Scientist: The target is a four helix bundle protein from Polycyclovorans algicola.

Target sequence: MSTPLALPLAVDACRELIVWMVNELYQFPRSQRYTLGTRIETLLLEVLERLLLSTCARPSEQARHLEPANAKLDLLRHLWRVALEVKAVAPKTHSHAAERLLDIAKQVGGWRRARGAP

Starting binder: DDEDEDDDDDDDDEARRRRLRLLKRRLFAIFEKAYKAYDENHNSGDDGGDDDSDLFEIFLQIFEFLFRLFFELA

Colleague: Every structure and binding outcome here comes from a model, not from a measurement.

Scientist: The first step makes R16L and L23V in the binder's first helix. R16 rests against target Y26, and L23 against target V22, E41 and L45. Is this pair something I'd regret ordering?

Colleague: Not really; predicted binding is about unchanged. L16 still reaches target Y26, and V23 keeps target E41 and L45 but loses V22. Smaller greasy side chains seem tolerable here without adding anything, so the starting binder remains the working design.

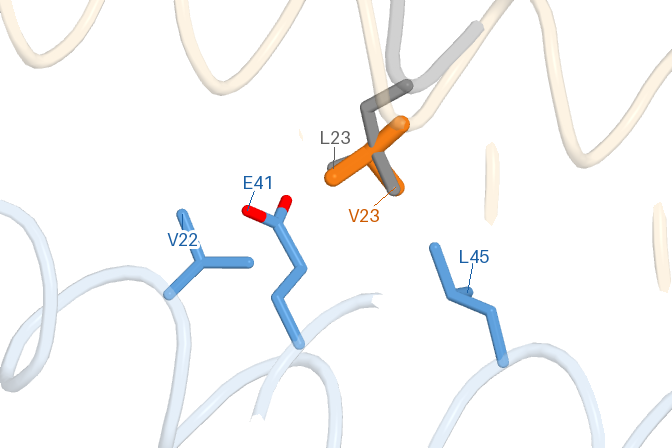
L23V beside target V22, E41 and L45, with the old side chain gray, the new one orange and target residues blue. Here and below, any dashes link polar atoms that lie close in one sampled model; some don't hold up in repeat predictions, and the text doesn't count them.

Scientist: In the second helix, E72 forms a salt bridge with target R15 and touches V19, while L73 lies against target V19 and V22. What do E72Q and L73H do to affinity?

Colleague: They reduce it in the prediction, so neither stays. Neither new residue holds a steady contact. Glutamine lacks the charge for a salt bridge, and histidine is probably too polar for the valines, but either could be responsible.

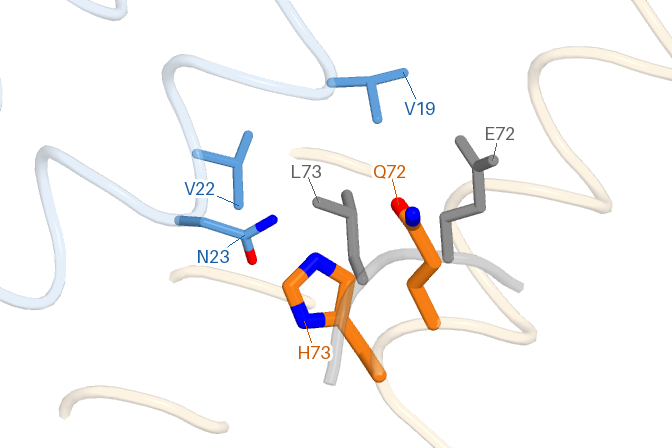
E72Q and L73H near target V19, V22 and N23, with the old binder laid onto the new pose.

Scientist: Next are R19L and L22R in the first helix. R19 touches target Y26 and Y34 and pairs with E41; L22 has no lasting partner. How does the variant fare against the working design?

Colleague: It is predicted to fare better, and both substitutions are kept. L19 settles against target V22, Y26 and E41, while R22 takes over the salt bridge with target E41. The pair plausibly divides the labor, with leucine covering a greasy patch and arginine supplying the charge.

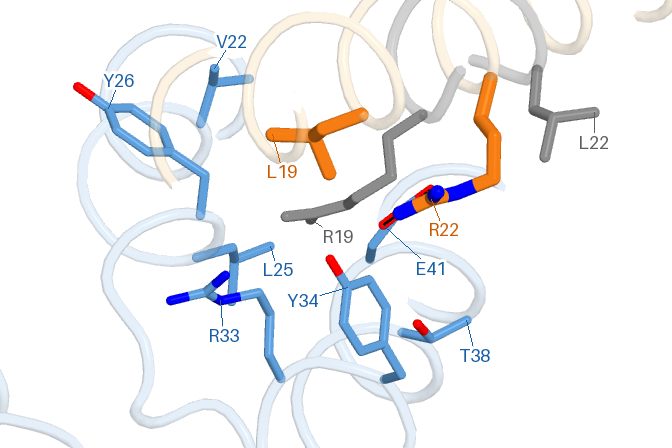
R19L and L22R among target residues including V22, Y26, Y34 and E41.

Scientist: Further along that helix, R26 leans on target T42 and L45, and L27 on target L45. How would you describe the impact of R26H with L27M?

Colleague: Strongly negative, by the prediction, so both are dropped. H26 touches target L45 and E46 and hydrogen bonds to E49, but leaves T42, and M27 finds no stable partner. The new bond apparently cannot replace the cover that arginine and leucine provide.

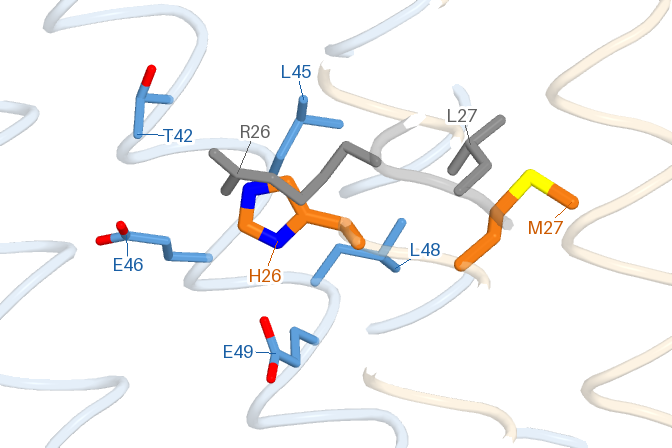
R26H and L27M near target T42, L45, E46 and E49.

Scientist: Loop residue D7 has no regular contact, while F65 in the second helix nestles among target L7, V11, R15, L48 and L52. Which direction does binding move with D7E and F65M?

Colleague: Downward in the model, so the working design stands. E7 remains free, and M65 keeps target L7, R15 and L52 but misses V11 and L48. A flexible methionine probably fills this hydrophobic hollow less well than a broad ring.

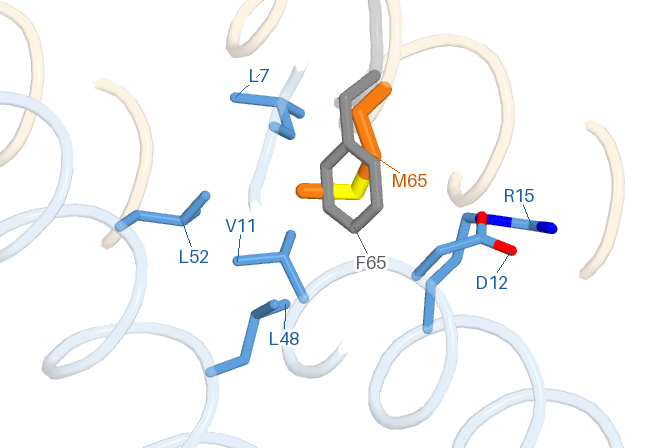
F65M amid target L7, V11, R15, L48 and L52.

Scientist: Now the free D7 changes along with L69, a second-helix residue lying against target R15 and I18. Evaluate D7N with L69V: better binder, worse binder, or equivalent?

Colleague: A much worse predicted binder, and it is set aside. N7 stays unengaged, V69 only grazes target V19, and the binder shifts on the target. Valine is likely too short to reach where leucine does, though the lost loop charge could also matter.

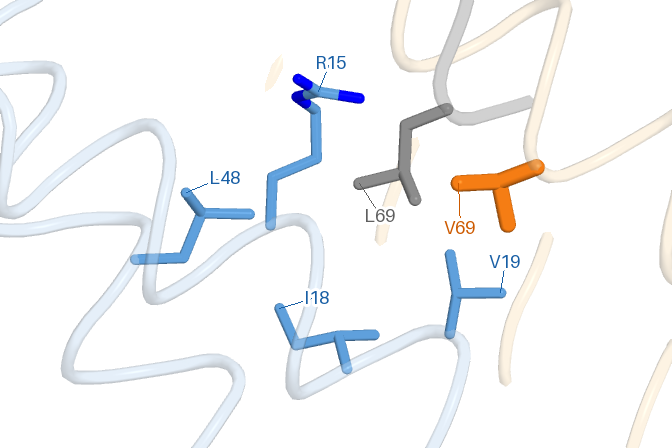
L69V near target R15, I18, V19 and L48.

Scientist: Binder L23 currently touches target E41 and L45, and E57 in the second helix touches target L5. Would I regret ordering L23W with E57D?

Colleague: Probably; predicted binding gets worse, so neither is adopted. W23 adds target I18 and V22 and a hydrogen bond to E41, while the shorter D57 loses target L5. The contacts don't settle why: the lost reach may matter, or tryptophan may be a tight fit.

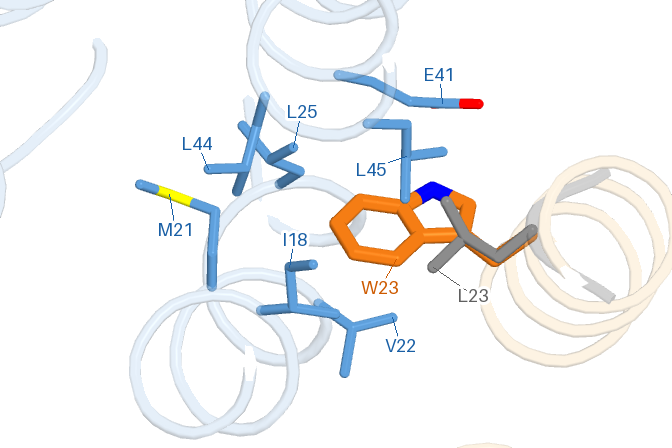
L23W surrounded by target residues including I18, V22, E41 and L45.

Scientist: Binder R22 pairs with target E41, and binder L73 touches target V19. What happens to affinity with R22P and L73K?

Colleague: Predicted affinity falls sharply, and the variant is discarded. The model cannot place it on the target with confidence, so new contacts are unknown. Proline removes the charge and tends to break helices, while lysine would put a charge against a greasy surface.

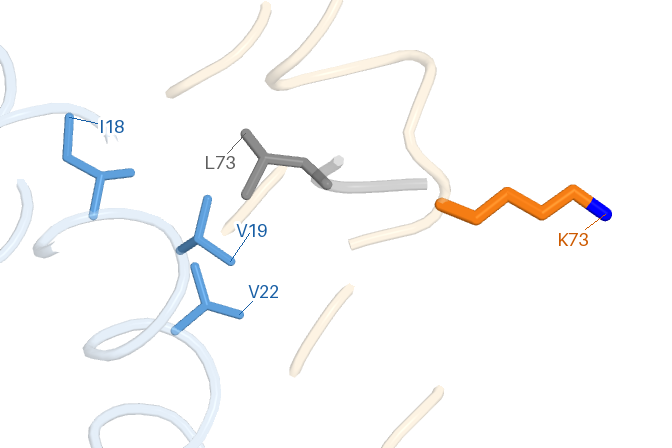
L73K near target I18, V19 and V22, with the variant laid onto the earlier design's pose.

Scientist: D12 in the first helix forms a salt bridge with target R33, and I62 in the second sits against target L52. How does a variant with D12E and I62F compare?

Colleague: It fares worse in the prediction and isn't kept. E12 loses the bridge despite having the same charge. F62 reaches target L7, L52 and C56, but binder L19 comes away from target V22 and E41. The larger ring may be prying the binder out of position.

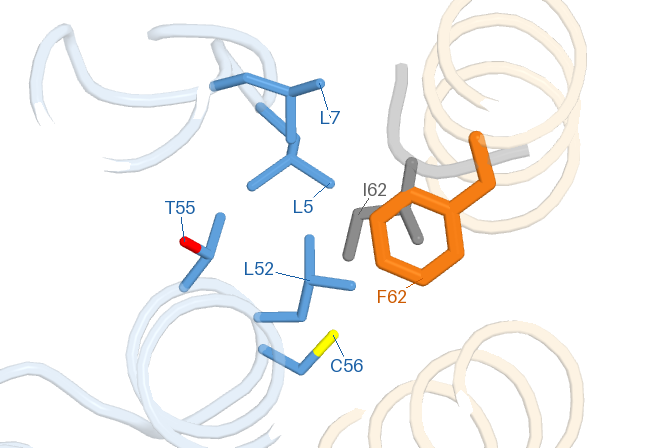
I62F near target L5, L7, L52, T55 and C56.

Scientist: Binder L27 touches target L45, and binder E72 touches target V19 and R15, forming a salt bridge with the latter. What is the impact of L27Q with E72H?

Colleague: Very negative, the model suggests, and both are dropped. No reliable arrangement of the complex emerges. Histidine gives up the acidic partner for target R15, and glutamine makes a hydrophobic position polar; both could contribute.

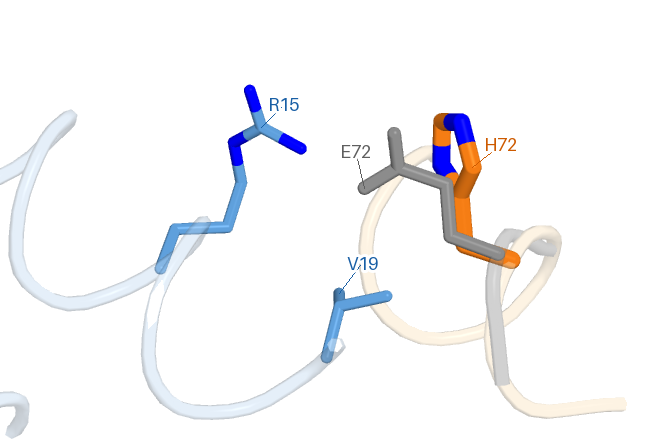
E72H beside target R15 and V19.

Scientist: In the first helix, L19 meets target V22, Y26 and E41, and R26 meets target T42 and L45. Which way does binding go with L19W and R26Y?

Colleague: Predicted binding goes down, so the working design is unchanged. W19 hydrogen bonds to target E41 and spreads toward L25, R33, Y34 and G37, abandoning V22 and Y26. Y26 on the binder keeps only target L45. These rings seem to trade away useful contacts.

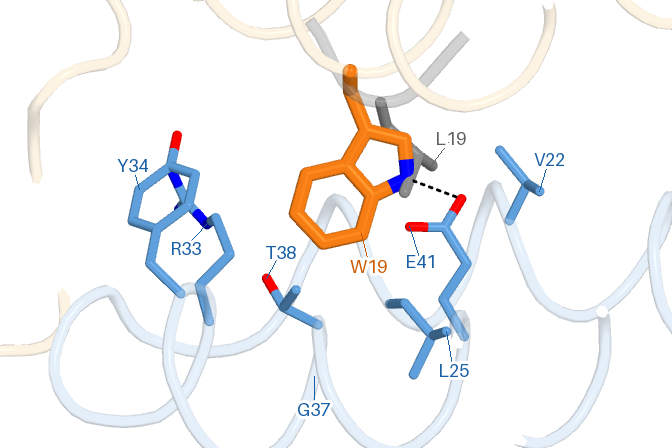
L19W among target residues including V22, L25, R33, Y34 and E41.

Scientist: The first helix has A15 against target R33, and A37 just brushing target C56. Are A15R and A37V together better, worse or equivalent?

Colleague: Better, as predicted, and both join the working design. Binder R15 hydrogen bonds to the backbone of target Y26 and lies along target R33, despite their like charges. V37 now makes proper contact with target C56. Both plausibly fill space that alanine leaves empty, so neither gets sole credit.

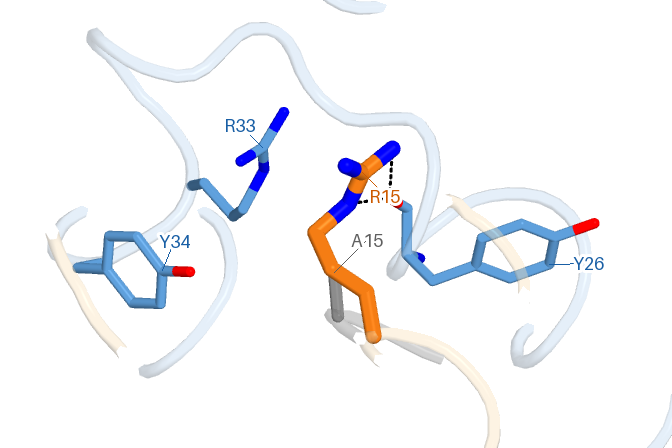
A15R beside target Y26, R33 and Y34.

Scientist: Binder R22 still pairs with target E41, and I58 in the second helix lies against target L5, T55 and C56. Is R22P with I58N an order I'd regret?

Colleague: Very likely; predicted binding is far worse, and neither stays. P22 has no steady partner, N58 merely skims target T55, and binder L19 loses target V22 and E41. Proline probably distorts the helix, while polar asparagine is a poor stand-in for isoleucine.

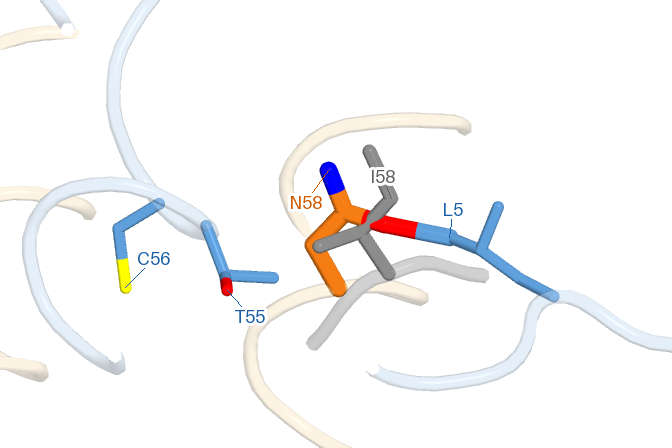
I58N near target L5, T55 and C56.

Scientist: A34 in the first helix lightly touches target L53 and C56, while E72 holds its contacts with target R15 and V19. What do A34P and E72D do to affinity?

Colleague: They greatly reduce predicted affinity and are discarded. The model finds no convincing way to seat the binder. Aspartate keeps the charge but may be too short, although a proline inside the helix could account for the loss by itself.

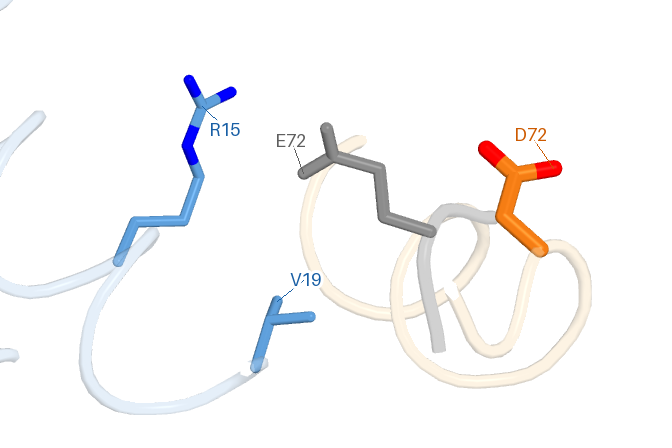
E72D beside target R15 and V19.

Scientist: In the second helix, E57 touches target L5, and I62 now touches target L52 and C56. How does E57Y with I62F fare against the working design?

Colleague: Worse, in the model, so both are left behind. Y57 has no lasting contact. F62 adds target L7, but binder L19 again loses target V22 and E41. That repeat with a different companion substitution suggests phenylalanine is too bulky here.

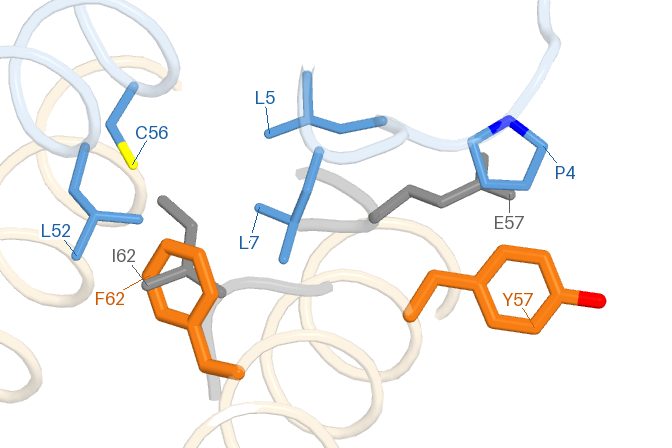
E57Y and I62F near target P4, L5, L7, L52 and C56.

Scientist: In the first helix, L20 touches target V22, and L27 now only grazes target L45 and L48. How would you describe the impact of L20V with L27F?

Colleague: Heavily negative in the prediction, so neither is carried forward. Neither new side chain engages the target steadily. Those small contact losses hardly explain so large a drop; the ring might disturb how the binder's own helices fit together.

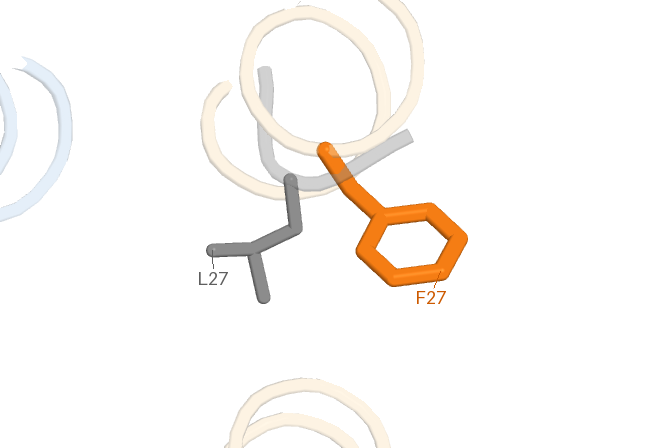
L27F with the old binder laid onto the new pose and no target residue close enough to draw.

Scientist: Loop residue D6 brushes target R30, and I62 rests against target L52 and C56. Which direction does binding move with D6E and I62V?

Colleague: Upward, by the prediction, and both are kept. E6 has no steady contact, but V62 retains target L52 and C56 and adds T55. Binder D9 also gains a salt bridge with target R33 and a hydrogen bond to Y34. Valine may let the helix sit closer, or the rearranged loop may deserve the credit.

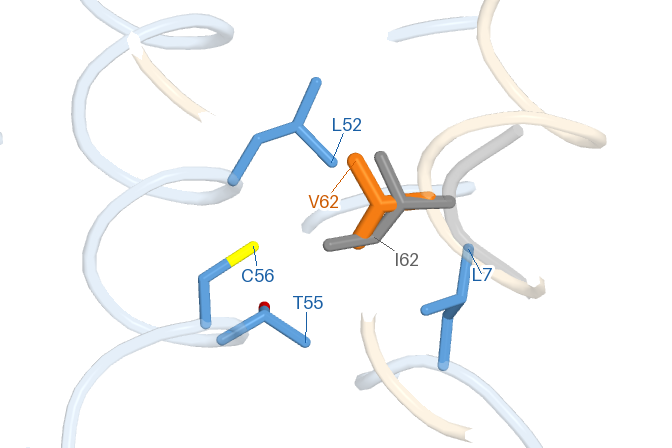
I62V near target L7, L52, T55 and C56.

Scientist: Which design comes out best overall?

Colleague: That last one, carrying D6E, A15R, R19L, L22R, A37V and I62V. It is predicted to bind far better than the start, with a confidently modelled interface.

Final binder: DDEDEEDDDDDDDERRRRLLRRLKRRLFAIFEKAYKVYDENHNSGDDGGDDDSDLFEIFLQVFEFLFRLFFELA

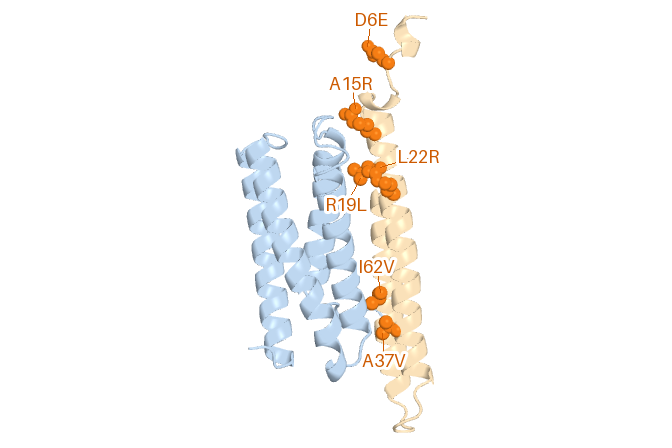
The final complex, with the target pale blue, the binder pale orange and side chains that differ from the start as orange spheres.

Scientist: So what does this target want from a binder?

Colleague: The predictions favor two intact helices with moderately sized hydrophobic side chains, though substitutions come in pairs, so individual preferences are inferences. On the first helix, binder L19, L20 and L23 cover the surface around target V22, Y26 and L45, and V37 meets target C56. On the second, they favor an aromatic F65 in the hollow by target V11 and L48, leucine's reach at 69, and compact branched residues at 58 and 62 near target T55.

Around that core, they favor long polar side chains: binder R22 paired with target E41, E72 with target R15, R26 reaching target T42, and R15 bonding to the backbone of target Y26. Binder K33 also pairs with target E49, though no step tests it.

The predictions disfavor variants with proline in the first helix, large rings at binder positions 19, 23, 26 or 62, polar residues at 58 or 73, or replacements for L27 or E72. A side chain that touches more of the target does not reliably improve predicted binding, especially when contacts elsewhere are lost.